The target is a LytR/CpsA/Psr regulator C-terminal domain-containing protein from Cyanophyceae.

Target sequence: MIVMVSGSRCIQELPTPAIISLNKIIELEFKVILGDAPGVDNLVQQYLKSQGYQNVTVYYAMFNGNGKPRNSNGFKTVGVYGNYVDRDQQMCAIANYGLAIWDGKSRGTAANIQRVKRTKVIFA

Starting antibody Fv, with heavy and light chains each numbered sequentially: VH: EVQLVQSGAEVKKPGASVKVSCKASGYTVTSLPIHWVRQAPGQGLEWIGGIRRNNGNPIYRRKFQGRVTMTADTSTSTVYMELSSLRSEDTAVYYCARYGDTPLGYWGQGTLVTVSS VL: DVQVTQSPSSLSASVGDRVTITCRSSQSLIVFDFLIVLSWYLHKPGKAPQLLIYEGSTRASGVPDRFSGSGSGTDFTLTISSLQPEDFATYYCMQTQSFPYTFGQGTKVEIK

Predicted starting complex, target first:
């Protein structure tokens, strides 16, 4: 089972419902895929690292075939040719479920919620 | 297609150990998240333990803790279950099953272990 | 530990009958507000168990559509809409909410 975790860049700490959901992901041993952005992506990576969870892959965009992940926290990485929308579309296409930590405003997170049919949304 | 092939039947005496192998083959054999389930005569299915998907570490049902060891050899795509200090109530058919994209979606043929004095 | 209990322990039915087996869990088997972590298996003497249904209602590959799963929370049902001669077997539910994984005690379906 593959869970795509996504969320807003402006969020500075994970709310308690997000931590509870991540702990369940760890217990059920789901594969986690997520981006490399500041905010939710980096916070979730840091939390999973602190829990010793290894089944995590960080996706990043390779503009013009170039680039490195902004944040990877020592996790496995996959570069996606194209922009951030191309990256998100590739992740959404392979995900079985979604977990979104969303400020209610960011359009990238809203699009990912619609792309992954079964997504738990946590407002922060 | 995933296939799991187990080692053959064994007859043991009380206090001995048995080591059952489970060899995985097929398209998706990139990890060995193999769990073990047994069925004693006249009984239902009982989960014993397994190799976790996340980190490859074993986890065991409490009643087997201290008597069971599950190991994986990725070079041969084989998982082993060793059960020690055998008792007559350990007589059962032992199945390996893979927890991949589906929970226990692929099963070995079973290995009969008979424990008798 | 999470306990799952099946009902009935056995039943007899004729070919073509609708058969219903229930599984009750001591704890909710819903995670993330929508994911059901309950599976159903078929087991015939001398053969390995076979996965029929996972996530409460999703048929495994190659499983005929006469098999369906339903239910939510703590109460689950396996239905065989038209029993066939090859369906006599023992059926098990299994929870994967938490370790240890646990099976129901089994339901033996006998064909008259």
């Amino acid at each position: 089972m593959i869970v795509m975790v996504s969320g807003s860049r402006c969020i500075q700490e994970l709310p308690t419902p997000a931590i509870i959901s991540l702990n369940k992901i760890i217990e059920l041993e789901f594969k986690v895929i997520l981006g490399d952005a500041p905010g939710v992506d980096n916070l979730v990576q840091q939390y999973l690292k602190s829990q010793g969870y290894q089944n995590v892959t960080v996706y990043y965009a390779m503009f013009n075939g170039n680039g490195k992940p902004r944040n990877s926290n020592g996790f496995k990485t996959v570069g996606v040719y194209g922009n951030y929308v191309d990256r998100d579309q590739q992740m959404c296409a392979i995900a079985n479920y979604g977990l979104a930590i969303w400020d209610g405003k960011s359009r990238g997170t809203a699009a990912n919620i619609q792309r992954v049919k079964r997504t738990k949304v946590i407002f922060a | 297609e995933v296939q799991l092939v187990q080692s053959g039947a064994e007859v043991k005496k009380p206090g001995a150990s048995v080591k059952v192998s489970c060899k995985a083959s097929g398209y998706t054999v990139t990890s060995l998240p193999i769990h073990w389930v047994r069925q004693a005569p006249g009984q239902g299915l009982e989960w014993i333990g397994g190799i976790r998907r996340n980190n490859g570490n074993p986890i065991y049902r409490r009643k087997f803790q201290g008597r069971v060891t599950m190991t994986a050899d990725t070079s041969t795509s084989t998982v082993y279950m060793e059960l020690s200090s055998l008792r007559s109530e350990d007589t059962a058919v032992y199945y390996c099953a893979r927890y991949g994209d589906t929970p226990l979606g692929y099963w070995g043929q079973g290995t009969l272990v008979t424990v008798s004095s | 530990d999470v306990q799952v209990t099946q009902s009935p322990s056995s039943l007899s039915a004729s070919v073509g009958d609708r058969v219903t087996i229930t599984c009750r869990s001591s704890q909710s088997l819903i995670v993330f507000d929508f994911l059901i972590v309950l599976s159903w298996y078929l087991h015939k003497p001398g053969k390995a168990p076979q996965l029929l249904i996972y996530e409460g209602s999703t048929r495994a590959s190659g499983v005929p559509d006469r098999f369906s799963g339903s239910g939510s929370g703590t109460d689950f049902t396996l239905t065989i809409s038209s029993l066939q001669p090859e369906d006599f077997a023992t059926y098990y539910c299994m929870q994967t909410q938490s370790f240890p994984y646990t099976f129901g005690q089994g339901t033996k379906v006998e064909i008259k």

Binding was never measured, and all structures and outcomes described here are computed predictions.

## Variant 1: heavy T30S, light T96Y and F99R

Heavy Thr30 had no stable contact, light Thr96 grazed target Leu28, and light Phe99 grazed target Glu27 and Glu29. One would expect this variant to bind more tightly than the starting design, and it became the parent, the basis for further replacements.

Light Arg99 formed a salt bridge with target Glu29 and backbone hydrogen bonds with Glu27, while the other two positions gained nothing. A positive charge probably suited this acidic patch, although the replacement was not tested alone.

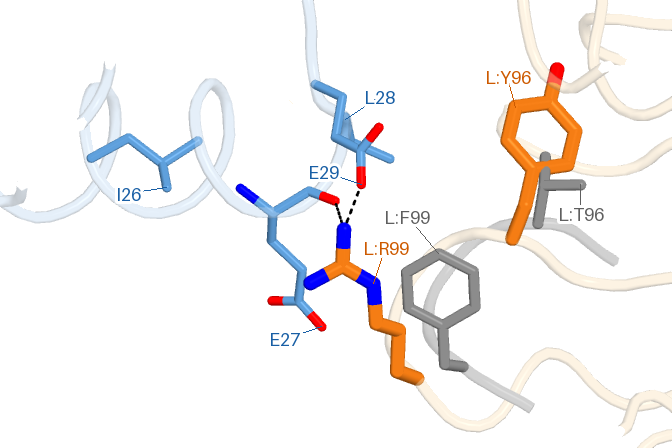
Light F99R and T96Y beside target Glu27, Leu28 and Glu29, with old side chains gray, new ones orange and target residues blue. Dashes in these pictures mark polar contacts in a single prediction; the discussion ignores those that don't recur across predictions.

## Variant 2: heavy V29N, light F32E, Q97R and S98D

Heavy Val29 had no lasting contact. Light Phe32 lay against target Ser21, Lys24, Ile25, Leu28, Phe30 and Lys120. Light Gln97 made a backbone hydrogen bond to target Lys24, and light Ser98 brushed Lys24 and Glu27. With these replacements, predicted binding came out stronger, and this variant became the parent.

Light Glu32 hydrogen-bonded to target Ser21 and paired with Lys120. Light Asp98 paired with target Lys24, despite lying near the acidic Glu27, and light Arg97 kept the backbone bond. Heavy Asn29 settled against target Gln54 and Asn55, while heavy Ser31 engaged Tyr53 and Gln54. Both charge pairing and the new heavy-chain contacts may have helped.

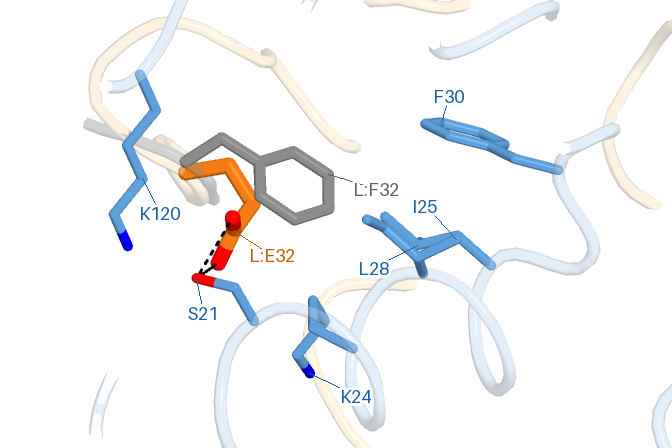
Light F32E among target Ser21, Lys24, Ile25, Leu28, Phe30 and Lys120.

## Variant 3: heavy N57E

Heavy Asn57 made no consistent contact. The variant matched the parent in predicted binding and was set aside. Glutamate found no partner either, which probably explains the indifference.

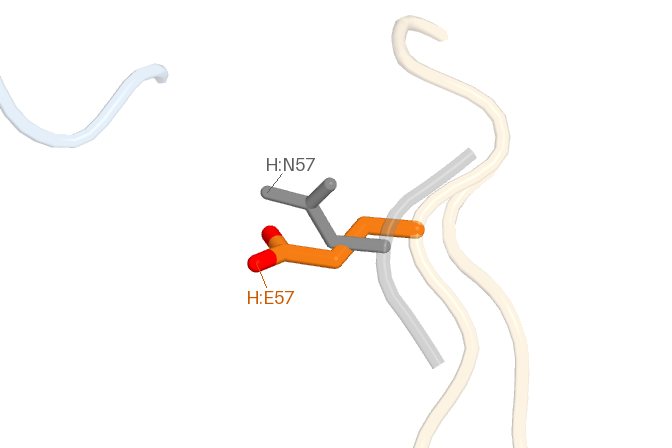
Heavy N57E, with no target residue near enough to draw.

## Variant 4: heavy P33R, light E32F and D98S

Heavy Pro33 rested on target Glu29, while light Glu32 and Asp98 formed salt bridges with target Lys120 and Lys24. The predicted outcome for binding was a loss, so the parent stayed.

Heavy Arg33 gained a salt bridge to target Glu29, but light Phe32 offered only packing and light Ser98 lost contact. Giving up both lysine pairings may have outweighed the gain.

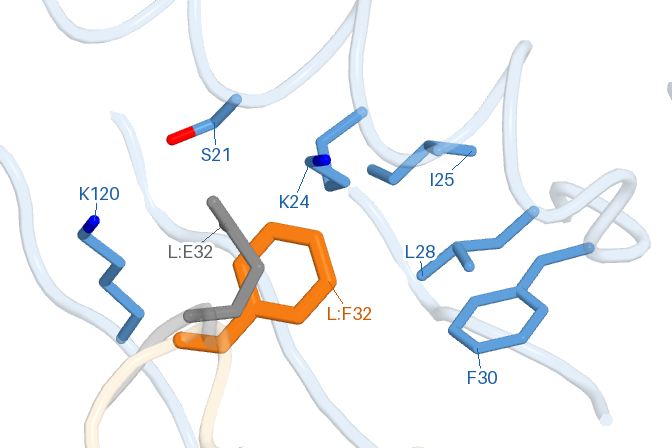
Light E32F near target Ser21, Lys24, Ile25 and Lys120.

## Variant 5: heavy N55D

Heavy Asn55 had no regular partner on the target. One would expect this variant to bind about as tightly as the parent, which was retained. Aspartate also stayed unengaged, so its charge presumably mattered little.

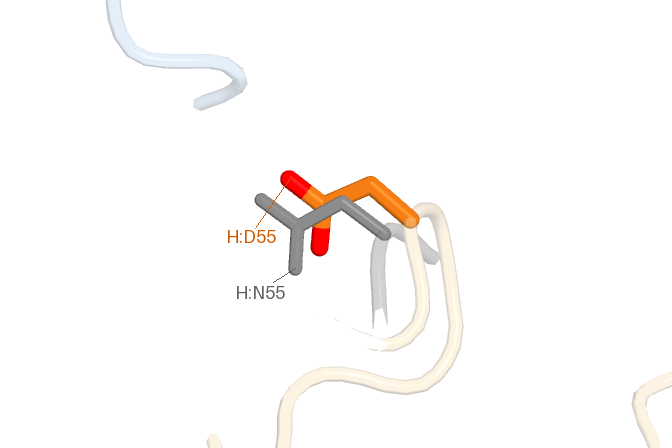
Heavy N55D, with no target residue within drawing range.

## Variant 6: heavy H35R and D101F, light E32Q

Heavy His35 hydrogen-bonded to target Glu29, heavy Asp101 grazed Met1, and light Glu32 engaged Ser21, Lys24 and Lys120. With these replacements, computed binding came out about equal, and none was kept.

Heavy Arg35 formed a salt bridge with target Glu29, and heavy Phe101 lay against Met1, Ile2 and Asn96. Light Gln32 still hydrogen-bonded to target Ser21 but lacked the Lys120 salt bridge, and heavy Ser31 lost its contacts. Gains and losses may have cancelled.

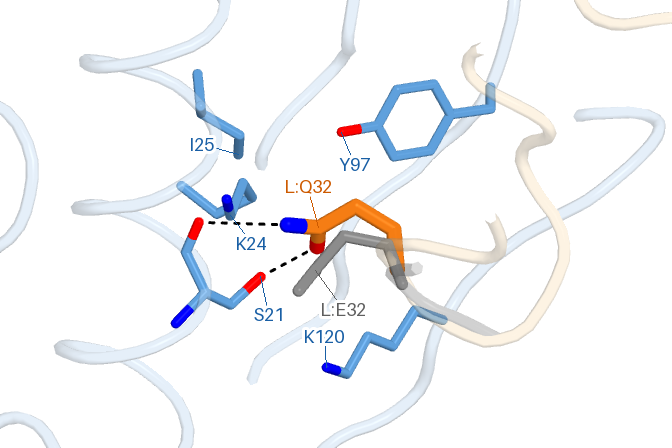
Light E32Q near target Ser21, Lys24, Tyr97 and Lys120.

## Variant 7: light E55F

Light Glu55 leaned on target Met1. In the prediction this variant stood level with the parent and was not adopted. Phenylalanine touched both target Met1 and Phe30, but the added hydrophobic contact apparently brought no net benefit.

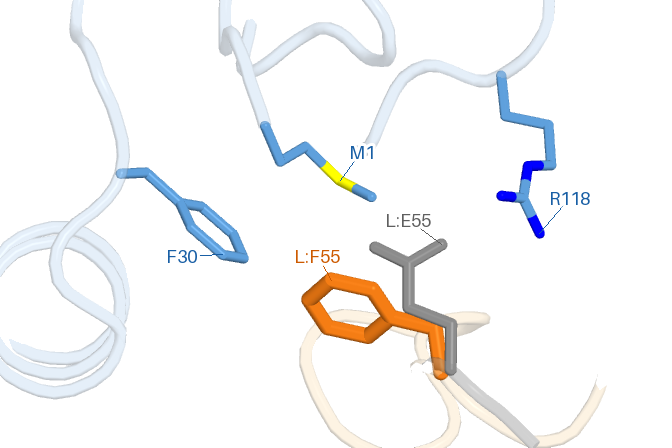
Light E55F beside target Met1, Phe30 and Arg118.

## Variant 8: heavy N54S and Y99K, light V31F and F34Q

Heavy Asn54 hydrogen-bonded to the backbone of target Gly52, and heavy Tyr99 covered Leu28 and Glu29. Light Val31 brushed target Leu28, while light Phe34 lay against Tyr97, Arg118, Thr119 and Lys120. The predicted outcome was a large loss of binding, and the parent was kept.

The complex could not be modelled with confidence, so contacts cannot explain the result. Removing two aromatic interface residues is one possible cause.

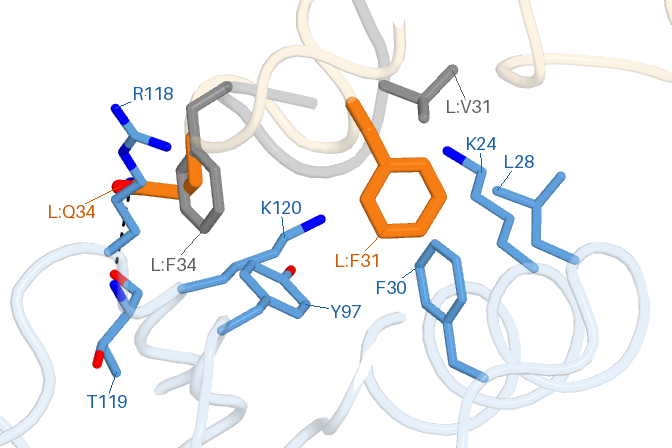
Light F34Q and V31F with target Leu28, Tyr97, Arg118, Thr119 and Lys120.

## Variant 9: heavy N29F and Y99R, light E32F and Y96T

Heavy Asn29 touched target Gln54 and Asn55, both tyrosines rested on target Leu28, and light Glu32 bonded to Ser21 and Lys120. One would expect this variant to bind far more weakly than the parent, and it was dropped.

Heavy Phe29 and Ser31 were disengaged, and light Phe32 traded polar bonds for packing. Heavy Arg99 hydrogen-bonded to the backbone of target Leu28, a residue that light Thr96 only skimmed. Losses at several sites probably added up.

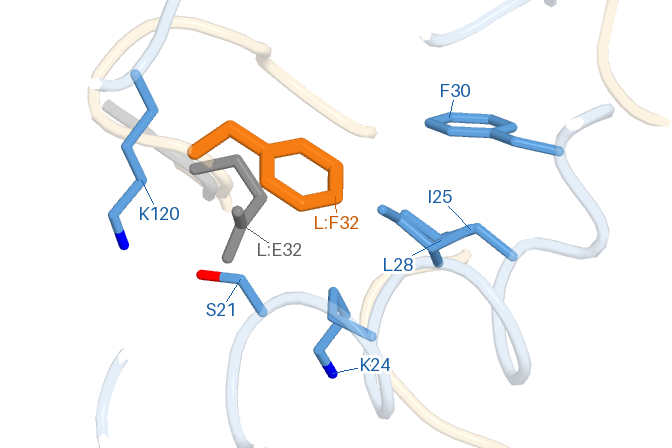
Light E32F with target Ser21, Lys24, Leu28, Phe30 and Lys120.

## Variant 10: heavy N29R and L32Q, light E32F and R99Y

Heavy Asn29 and Leu32 together covered target Glu29 and Tyr53 through Asn55. Light Glu32 paired with target Lys120, and light Arg99 with Glu27 and Glu29. This set fell far below the parent in predicted binding and was discarded.

Neither new heavy-chain residue held a contact. Light Tyr99 hydrogen-bonded to target Glu29 and light Phe32 packed broadly, but neither could form salt bridges. The lost charge pairs and heavy-chain contacts probably both contributed.

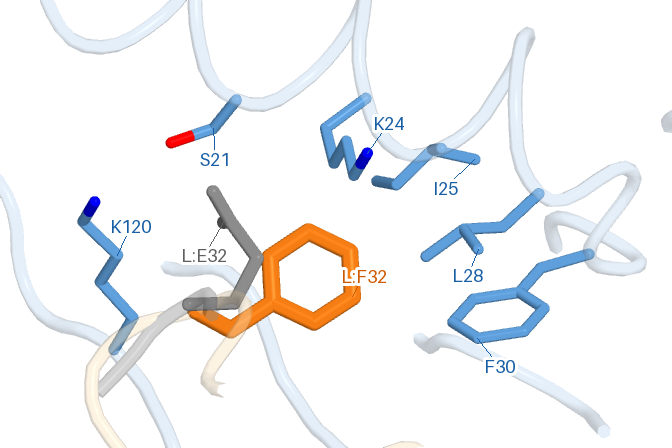
Light E32F alongside target Ser21, Ile25, Leu28, Phe30 and Lys120.

## Variant 11: light L35V

Light Leu35 sat against target Phe30 and Tyr97. The computed outcome for binding was essentially no change, and leucine stayed. Valine reached the same two rings, suggesting that a smaller hydrophobic side chain sufficed.

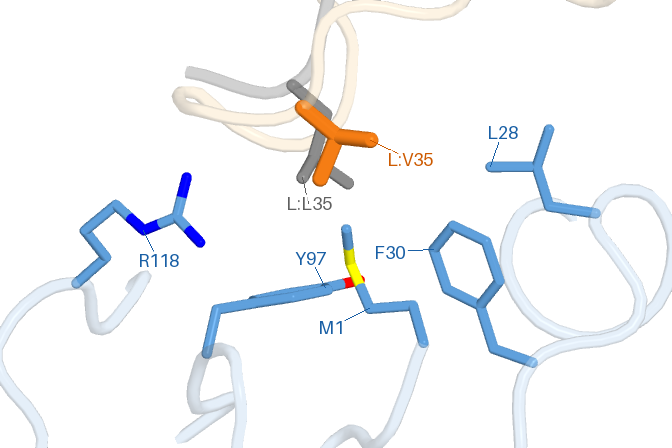
Light L35V near target Leu28, Phe30 and Tyr97.

## Variant 12: heavy S31D

Heavy Ser31 touched target Tyr53 and Gln54 and hydrogen-bonded to the Gln54 backbone. One would expect this variant to bind more weakly than the parent, so serine was retained.

Aspartate made no stable contact, and neighboring heavy Leu32 lost its packing too. The site probably suited a small hydroxyl better than a carboxylate, which is costly to bury and normally cannot donate a hydrogen bond.

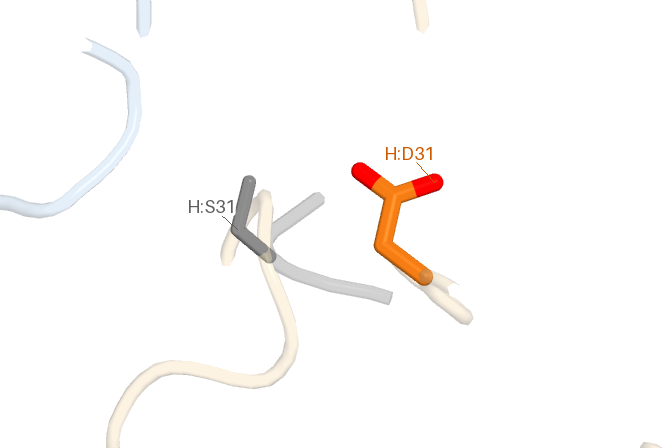
Heavy S31D, with the old binder laid onto the new pose and no target residue near enough to draw.

## Variant 13: heavy N29V

Heavy Asn29 lay against target Gln54 and Asn55. With valine restored, modelled binding came out weaker, and the parent stood.

Valine lost these contacts, and heavy Ser31 also disengaged. This single reversion suggests that asparagine helped seat the first heavy-chain loop, consistent with the lack of contact from phenylalanine and arginine here.

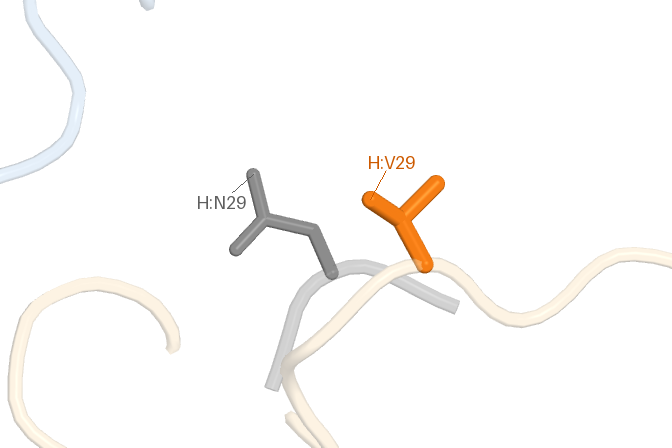
Heavy N29V, with the old binder superposed on the new pose and no target residue within drawing range.

## Variant 14: light Y101I

Light Tyr101 only grazed target Glu27. The variant outperformed the parent in predicted binding and replaced it.

Isoleucine itself made no lasting contact. Light Arg99 gained a hydrogen bond to the backbone of target Glu27, while light Glu32 stopped touching Lys24. The benefit may have been indirect, as the contacts do not clearly explain it.

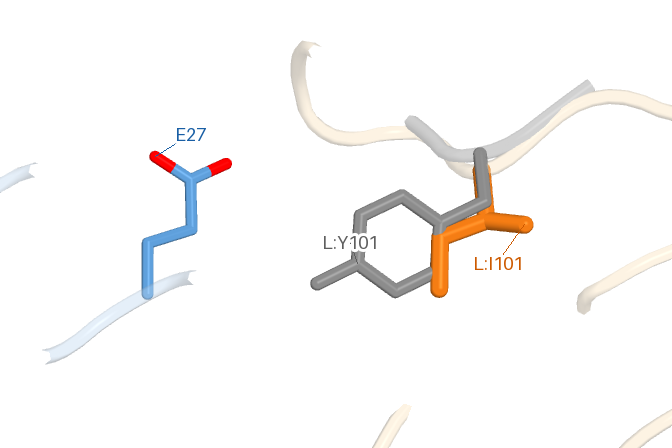
Light Y101I beside target Glu27.

## The resulting design

The best design combined the replacements of variants 1, 2 and 14 and was predicted to bind far better than the starting antibody.

Final sequence: VH: EVQLVQSGAEVKKPGASVKVSCKASGYTNSSLPIHWVRQAPGQGLEWIGGIRRNNGNPIYRRKFQGRVTMTADTSTSTVYMELSSLRSEDTAVYYCARYGDTPLGYWGQGTLVTVSS VL: DVQVTQSPSSLSASVGDRVTITCRSSQSLIVEDFLIVLSWYLHKPGKAPQLLIYEGSTRASGVPDRFSGSGSGTDFTLTISSLQPEDFATYYCMQYRDRPITFGQGTKVEIK

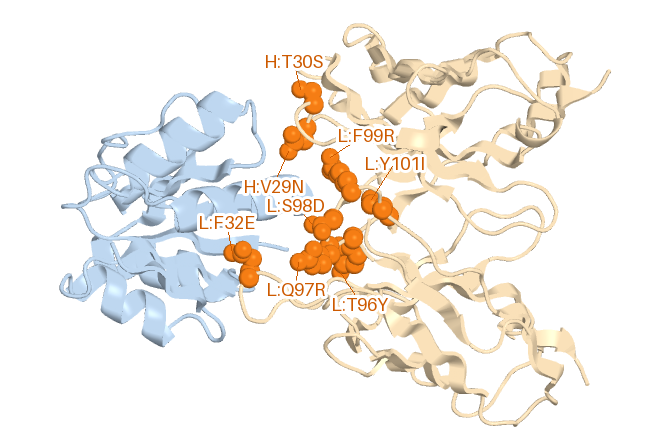
The final complex, with the target pale blue, the binder pale orange and side chains that differ from the start as orange spheres.

On the light chain, the predictions favor complementary charges: Glu32 facing target Lys120 and Ser21, Asp98 facing Lys24, and Arg99 facing Glu27 and Glu29, although each was changed only alongside other residues. They also prefer isoleucine to tyrosine at light 101. On the heavy chain, single replacements support small, neutral, polar residues, Asn29 and Ser31, against the target loop from Tyr53 to Asn55.

The favored model also keeps hydrophobic packing, with heavy Leu32 on target Tyr53, heavy Tyr99 and light Tyr96 on target Leu28, and light Phe34 and Leu35 on target Tyr97. Added charge at heavy 55 or 57 offered no predicted benefit. The predictions argue against valine at heavy 29 and aspartate at heavy 31. Less directly, they argue against phenylalanine at light 32 and against exchanging the packed aromatic residues for polar ones.